Scientist: Let's start with the surface the binder covers. The target is the HTH iclR-type domain-containing protein from Sphingomonas, and what we have may be one domain of it. The covered surface joins a greasy patch on its helices to a polar loop rich in glycine and aspartate. The binder is a nanobody. Both chains are numbered sequentially from their first residue.

Target sequence: MLPKELFAEPGWDLLLELFVADSNGHRLTARDVSDRANIPPTVLSRWLIHLTEIGFIVGDGDGNLDDLLTLSGKALDSIESVMSKANDLREAVS

Starting nanobody sequence: QVQLVESGGGSVQAGGSLRLSCAASGKTDIIKTLGWFRQAPGKEREGVAALGTRSGSTYYADSVKGRFTVSLDNAKNTVYLQMNSLKPEDTALYYCAAKLWNFFPPLDEEGYTYWGQGTQVTVSA

Colleague: On the target, Leu44, Leu48 and Ile49 lie in helices, with Leu69 on a strand beside them. The polar side runs from Gly59 to Asp67, with Thr52 and Glu53 at the helix edge. The starting binder puts Trp101 and Phe103, both in CDR3, on the greasy part, while Lys32 in CDR1 and Arg54 in CDR2 face the loop. No assay was run: the structures are computed, and so is every outcome, because each effect on binding is a model's prediction and not a measurement.

Scientist: Round one takes the end of CDR3, where the binder's Tyr114 hydrogen-bonds to the target's Glu53. The mutation is Tyr114 to Arg. How does it do?

Colleague: It ranks far lower than the parent, which here is the starting design. The tyrosine's hydrogen bond to Glu53 is gone, and the model finds no reliable position for the arginine. Opposite charges should attract, so the contacts alone don't explain so large a drop.

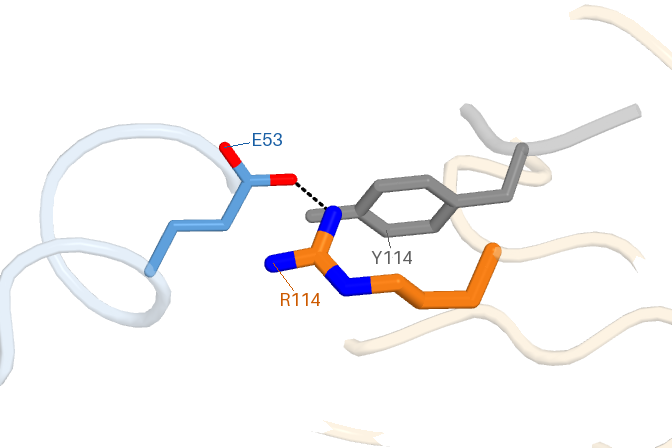
Close-up of Tyr114 to Arg, with the old side chain in gray, the new one in orange and the target's Glu53 in blue. Here and below, any dashes link polar atoms that lie close in one sampled model; the text follows the consensus of the predictions, so the two can differ.

Scientist: Round two changes two neighbors in CDR3: Phe103 to Ile and Phe104 to Asp. What happens?

Colleague: The pair comes out ahead in the prediction, so both mutations join the parent. Phe103 covers Ala30, Leu44, Ser45, Leu48, Asn64 and Leu65 on the target, whereas Ile103 touches only Pro41, Ser45 and Leu65. Next door, Phe104 rests against Thr42, and Asp104 hydrogen-bonds to Ser45 instead. A polar side chain probably suits that serine better than a phenyl ring does, but the two changes can't be scored apart.

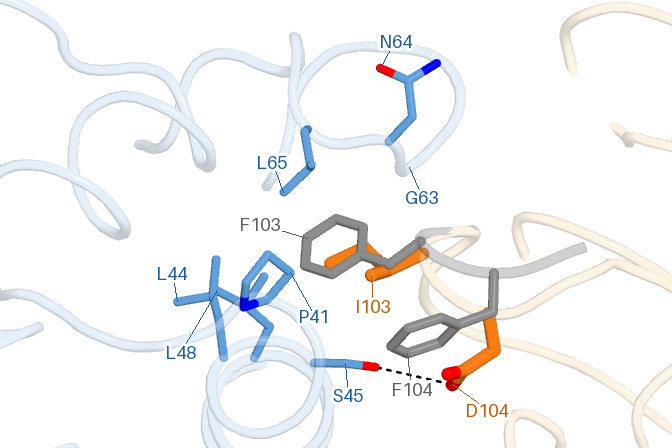
Close-up of Phe103 to Ile and Phe104 to Asp, with target residues including Pro41, Leu44, Ser45, Leu48 and Leu65.

Scientist: Round three pairs Ser55 to His in CDR2 with Trp101 to Tyr in CDR3. Where does that land?

Colleague: Far behind the parent in the prediction. Trp101 is a hub: it packs on Leu48, Ile49, Gly59, Gly63, Asp67 and Leu69, and its side chain hydrogen-bonds to Thr52 and to the backbone of Leu48. Ser55 merely comes near Asp62. Neither replacement settles into a dependable position. Tyrosine is smaller than tryptophan and may fill the site less well, though histidine could share the blame.

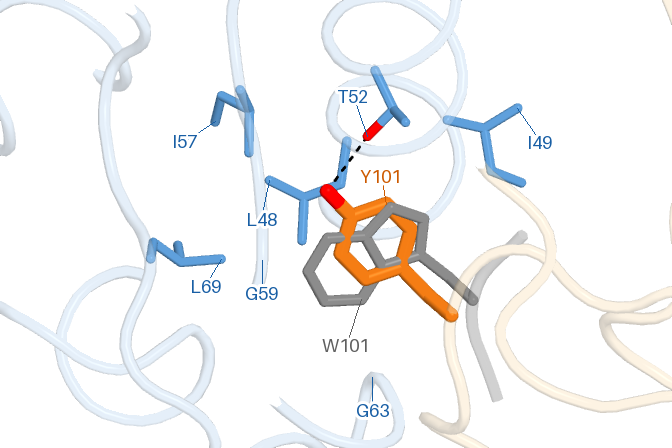
Close-up of Trp101 to Tyr, with target residues including Leu48, Ile49, Thr52, Gly59, Gly63 and Leu69.

Scientist: Round four is Asn102 to Gln together with Asp104 to Tyr, both in CDR3.

Colleague: That double mutant is much inferior by the score. In the parent, the Asn102 side chain hydrogen-bonds to the backbone of Asp62, its own backbone pairs with that of Gly63, and Asp104 bonds to Ser45. The model can't place either new residue with confidence. Both are larger than what they replace, which may be the trouble, but the round doesn't say which one matters more.

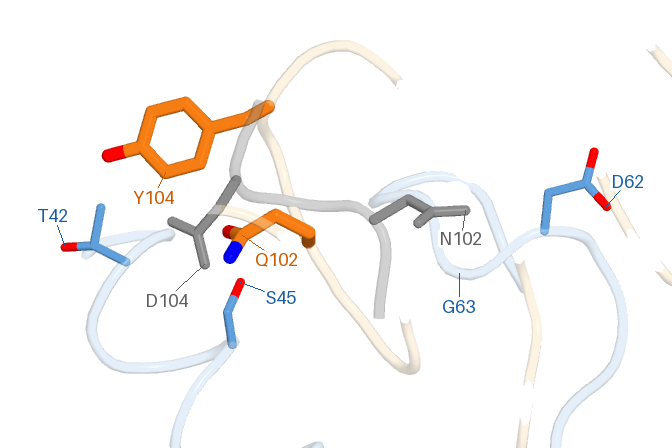
Close-up of Asn102 to Gln and Asp104 to Tyr, with the target's Thr42, Ser45, Asp62 and Gly63.

Scientist: Round five brings Arg54 to Asn in CDR2 and Asn102 to Lys in CDR3. Does the loop accept them?

Colleague: Not in the prediction, where they fall far behind. Arg54 uses its side chain to hydrogen-bond to the backbone of Gly61, and Asn102 holds Asp62 and Gly63 as before. With both exchanged, neither position has a trustworthy placement. Losing arginine's positive charge beside an acidic loop is one plausible cost, but the effects remain tangled.

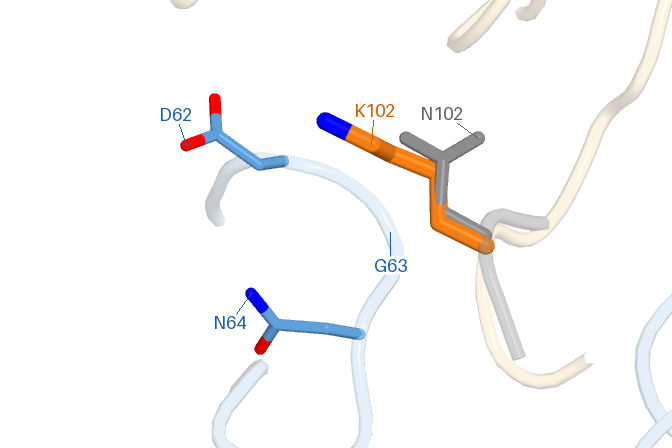
Close-up of Asn102 to Lys, with the target's Asp62, Gly63 and Asn64.

Scientist: Round six returns to the hub with Trp101 to Lys, alongside Thr113 to Val, also in CDR3.

Colleague: By the score it is far inferior to the parent. Thr113 only sits close to Ile49 and Glu53, so there is little contact to lose there. Trp101 has the broad packing and the hydrogen bonds already described, and the model gives Lys101 no secure position. A charged, flexible chain is likely a poor stand-in for a large aromatic one against Leu48, Ile49 and Leu69.

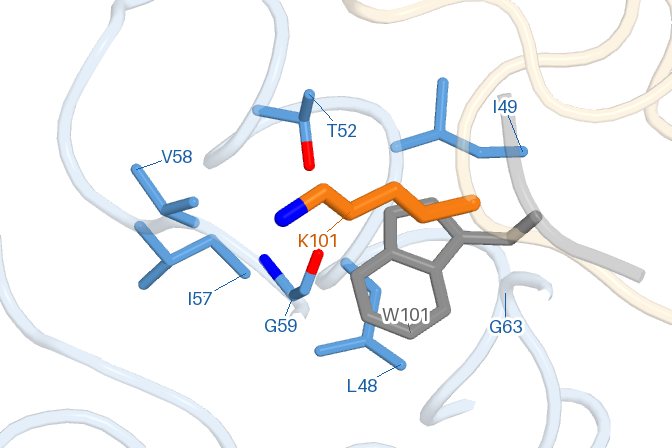
Close-up of Trp101 to Lys, the variant laid onto the earlier design's pose, with target residues including Leu48, Ile49, Thr52, Gly59 and Gly63.

Scientist: Round seven is a single mutation in CDR1, Lys32 to Arg. Both residues are positively charged, so does it matter?

Colleague: It does: the arginine ranks higher, and it becomes part of the parent. Lys32 packs on Asp62 and Gly63. Arg32 keeps both contacts, and its side chain adds a hydrogen bond to the backbone of Gly61. Elsewhere, Ile103 lets go of Pro41. Arginine has more hydrogen-bonding groups than lysine, which probably helps on a loop with so much exposed backbone.

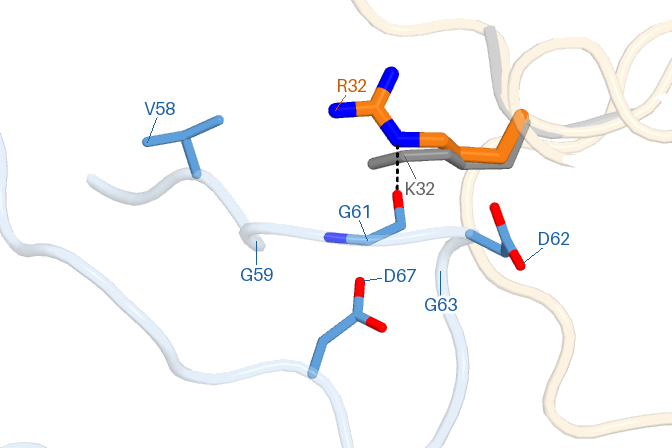
Close-up of Lys32 to Arg, with target residues including Gly59, Gly61, Asp62, Gly63 and Asp67.

Scientist: Round eight changes Arg54 to Phe in CDR2, with nothing else altered.

Colleague: It trails the parent by a wide margin in the prediction. Oddly, the contact list looks no poorer at this position: Arg54 is just close to the stretch from Gly59 to Asp62, while Phe54 packs on Gly61 and Asp62. Trp101 does lose its touch on Asp67. The missing positive charge near Asp60 and Asp62 may count, but the contacts don't account for the size of the drop.

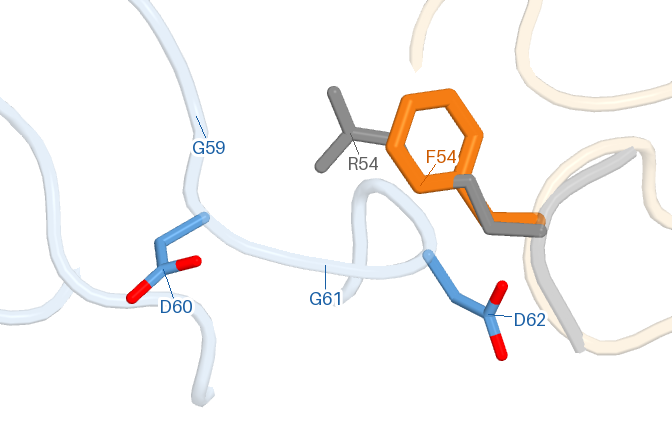
Close-up of Arg54 to Phe, with the target's Gly59, Asp60, Gly61 and Asp62.

Scientist: Round nine combines Gly52 to Leu in CDR2 with Ile103 to Phe in CDR3, which brings back the starting residue at 103.

Colleague: This pair is superior by the score, and both mutations are carried forward. Gly52 has no lasting contact, while Leu52 packs on Asp62. Phe103 spreads over Pro41, Leu44, Ser45, Leu48, Asn64 and Leu65, where Ile103 reaches only Ser45 and Leu65. Nearby, Arg54 now packs on Gly61 and Ser55 gains a hydrogen bond to Asp62, though Arg32 gives up Gly63. The larger aromatic ring probably covers the greasy patch better, but Leu52 may deserve part of the credit.

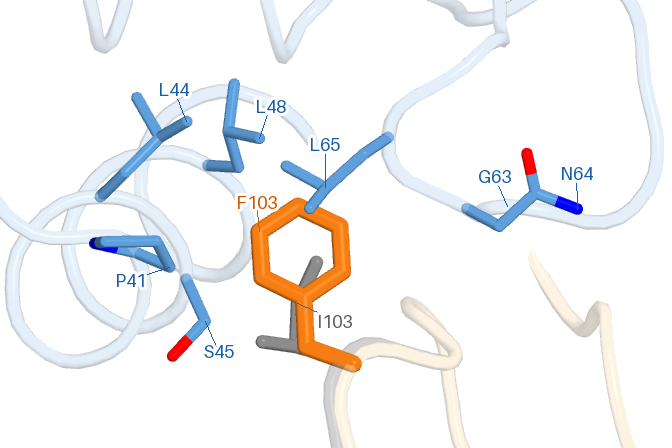
Close-up of Ile103 to Phe, with target residues including Pro41, Leu44, Ser45, Leu48 and Leu65.

Scientist: Round ten tests the edge of the interface: Lys27 to Ile in CDR1.

Colleague: It comes out behind, by a clear margin but not a huge one. The Lys27 side chain hydrogen-bonds to the backbone of Glu53, and Ile27 is left with only a glancing approach to the same residue. The likely reason is simple: isoleucine's side chain can't form a hydrogen bond.

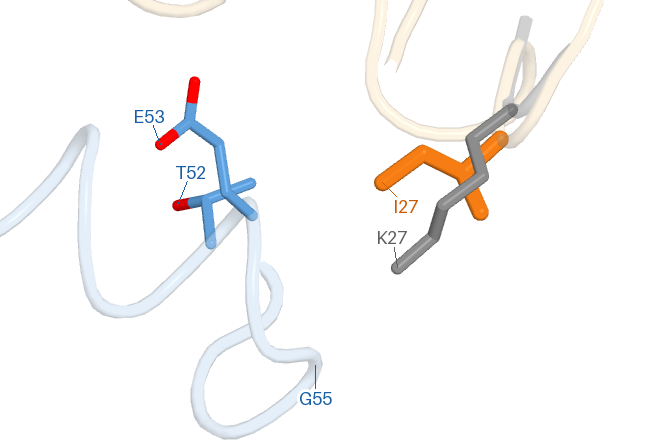
Close-up of Lys27 to Ile, with the target's Thr52, Glu53 and Gly55.

Scientist: Round eleven is Arg54 to His plus Phe103 to Tyr. The second adds just one hydroxyl group.

Colleague: Even so, the pair ranks far below the parent. Arg54 now hydrogen-bonds to the backbone of Asp60 and packs on Gly61, and Phe103 has its wide greasy footprint. Both replacements are left without a believable position. A polar hydroxyl may be unwelcome among Leu44, Leu48 and Leu65, but the loss of Arg54 could weigh as much.

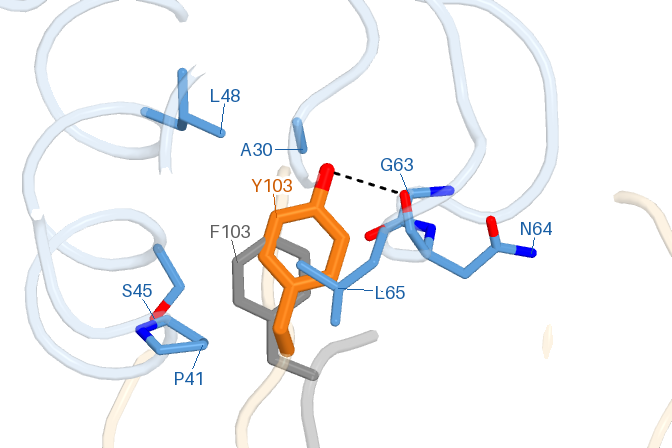
Close-up of Phe103 to Tyr, with target residues including Ala30, Pro41, Ser45, Leu48 and Leu65.

Scientist: Round twelve pairs Ser55 to Gly in CDR2 with Tyr114 to Val in CDR3.

Colleague: A large step down in the prediction, well behind the parent. Ser55 holds Asp62 through both its side chain and its backbone, and Tyr114 bonds to Glu53. The model is unsure where either new residue goes. Neither glycine nor valine has a side chain that can hydrogen-bond, which fits the result without dividing the blame.

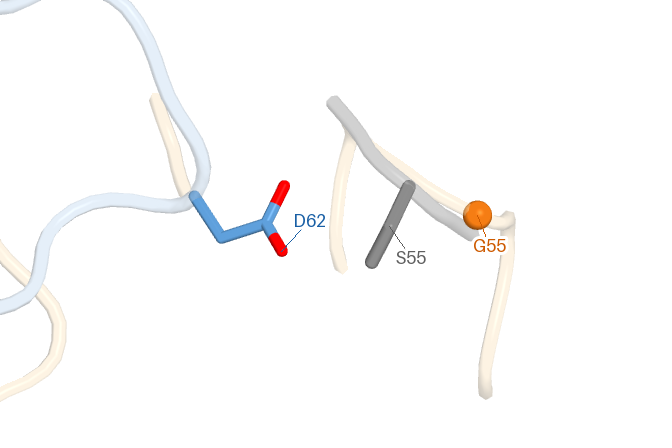
Close-up of Ser55 to Gly, with the target's Asp62.

Scientist: Round thirteen changes Arg32 to Tyr and Trp101 to Val. Which way does it go?

Colleague: Down, and steeply: it is far inferior by the score. By now the Arg32 side chain hydrogen-bonds to the backbones of Gly59 and Gly61 and packs on Asp62, while Trp101 still anchors the middle. Neither substitute finds a convincing place. Valine is much smaller than tryptophan, and tyrosine lacks arginine's charge, so either loss could contribute.

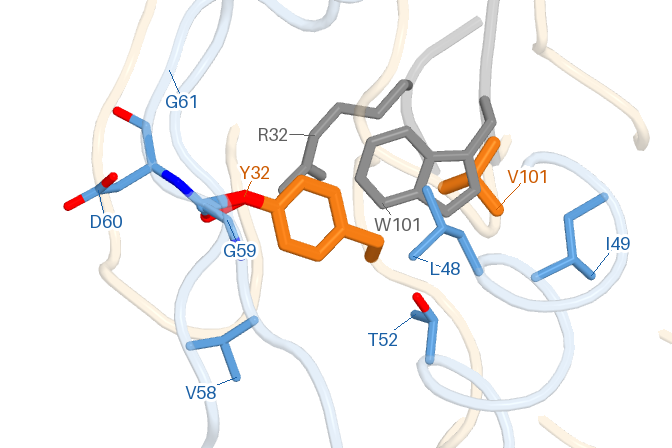
Close-up of Trp101 to Val and Arg32 to Tyr, with target residues including Leu48, Ile49, Thr52, Gly59 and Gly61.

Scientist: Round fourteen takes Ser55 to Gly by itself. That should separate it from Tyr114.

Colleague: Alone, it still ranks far lower than the parent. Gly55 keeps no steady contact, so both hydrogen bonds to Asp62 vanish. Leu52 also loses Asp62, and Leu100 loses Thr52. Arg32 regains Gly63, and Arg54 trades its packing on Gly61 for a hydrogen bond to that residue's backbone, but these gains don't compensate. The missing serine hydroxyl is a reasonable suspect.

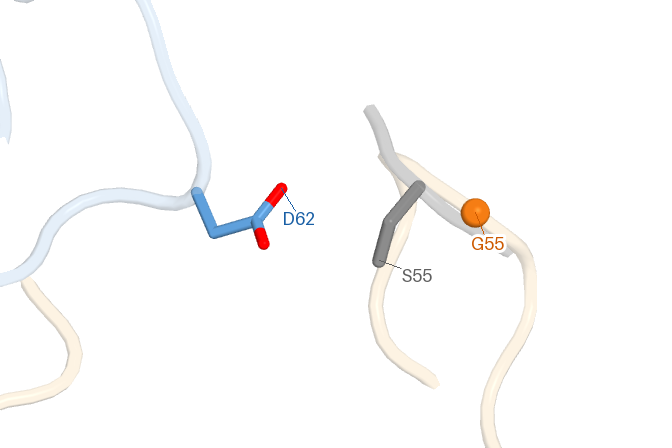
Close-up of Ser55 to Gly as a single mutation, with the target's Asp62.

Scientist: Round fifteen puts two leucines in CDR1: Ile30 to Leu and Arg32 to Leu.

Colleague: They finish far behind in the prediction. Leu30 packs on Thr52 just as Ile30 does. Leu32 merely skims Asp62 and Gly63, and the hydrogen bonds from Arg32 to Gly59 and Gly61 disappear. Arg54 picks up bonds to those same two backbones, yet the design doesn't recover. Swapping a charged side chain for a greasy one beside this loop is the likelier problem, though the pair was scored together.

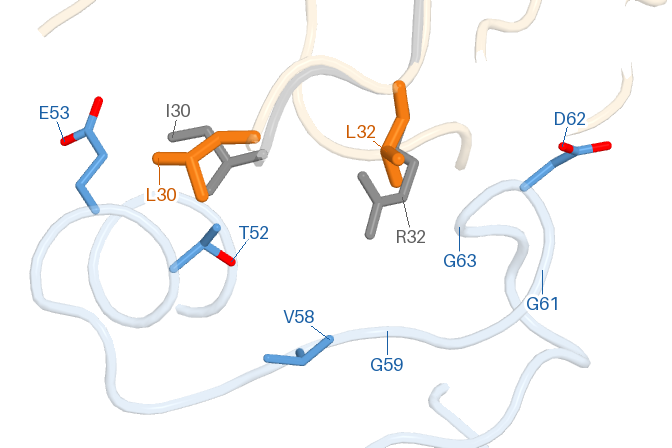
Close-up of Arg32 to Leu and Ile30 to Leu, with target residues including Thr52, Glu53, Gly59, Gly61 and Asp62.

Scientist: Round sixteen is Trp101 to Met with Tyr114 to His. Methionine is at least greasy.

Colleague: The double mutant is still far inferior to the parent by the score. The tryptophan's packing and the tyrosine's bond to Glu53 are both at stake, and neither new residue is placed with any certainty. Methionine is greasy but has no aromatic ring and less bulk, which may be why it falls short; histidine's share is unknown.

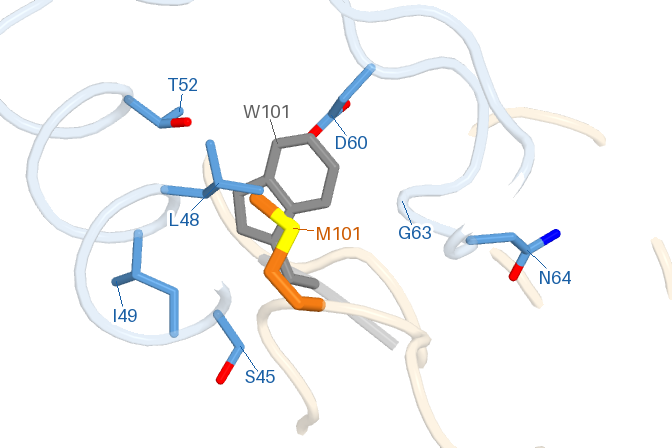
Close-up of Trp101 to Met, with target residues including Leu48, Ile49, Thr52, Gly63 and Asn64.

Scientist: Round seventeen combines Leu52 to Lys with Asn102 to Gln.

Colleague: It ranks lower, though not drastically. Lys52 still packs on Asp62, as Leu52 does. Gln102 keeps the backbone pairing with Gly63 but loses the side-chain hydrogen bond to the backbone of Asp62. Arg32 gains Gly63 and Trp101 gains Gly59, without rescuing the score. Glutamine's extra length may spoil the asparagine's fit.

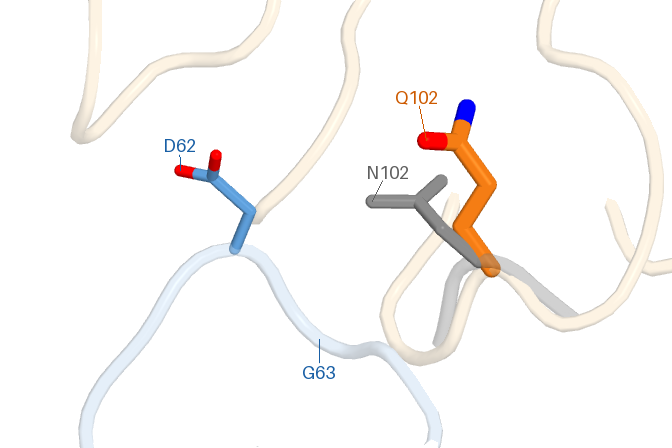
Close-up of Asn102 to Gln, with the target's Asp62 and Gly63.

Scientist: Round eighteen keeps Asn102 to Gln but pairs it with Arg32 to Lys.

Colleague: Again it is behind the parent, by a plain margin. Lys32 looks good on paper: it keeps the hydrogen bonds to Gly59 and Gly61, and adds a salt bridge with Asp67. Gln102 once more loses its bond to Asp62, as in round seventeen. That shared loss is a plausible cause, but reverting the arginine may also cost something.

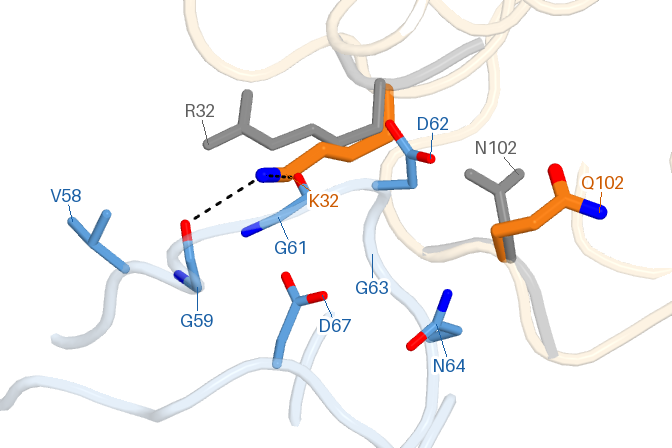
Close-up of Arg32 to Lys and Asn102 to Gln, with target residues including Gly59, Gly61, Asp62, Gly63 and Asp67.

Scientist: So which design stands at the end?

Colleague: The one from round nine. It differs from the start by Lys32 to Arg, Gly52 to Leu and Phe104 to Asp, with Phe103 back in place. It ranks far higher than the starting design, and the model is moderately confident in its interface.

Final nanobody sequence: QVQLVESGGGSVQAGGSLRLSCAASGKTDIIRTLGWFRQAPGKEREGVAALLTRSGSTYYADSVKGRFTVSLDNAKNTVYLQMNSLKPEDTALYYCAAKLWNFDPPLDEEGYTYWGQGTQVTVSA

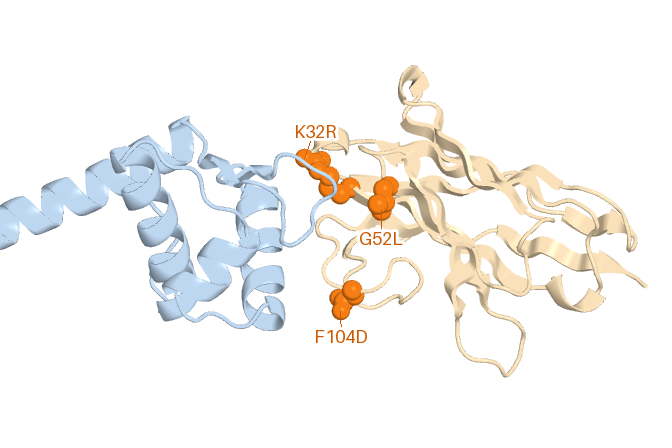
The whole final complex, with the target in pale blue, the binder in pale orange and the side chains that differ from the start as orange spheres.

Scientist: What does this target want from a binder, then?

Colleague: The predictions favor a large aromatic center in CDR3. At 101, tryptophan outranks tyrosine, lysine, valine and methionine, though each came with a second mutation. At 103, phenylalanine suits the greasy patch; isoleucine was acceptable for a while, and tyrosine fared badly in a pair.

Around that center, the loop from Gly59 to Asp67 favors positive charge and hydrogen bonding. Arginine beats lysine at 32 when tested alone, and Arg54 should stay, since phenylalanine alone costs a lot there. Ser55 is worth keeping for Asp62, as the single change to glycine shows. Asn102 also looks well matched, but glutamine and lysine were only tried there in pairs. Leu52 and Asp104 each arrived with a change at 103, so their own value is less certain.

At the helix edge, Lys27 and Tyr114 both serve Glu53, and the single changes to isoleucine and arginine rank lower. What to avoid, as far as the predictions go, is shrinking the tryptophan, removing positive charge near the acidic loop, or giving up side chains that hydrogen-bond to it.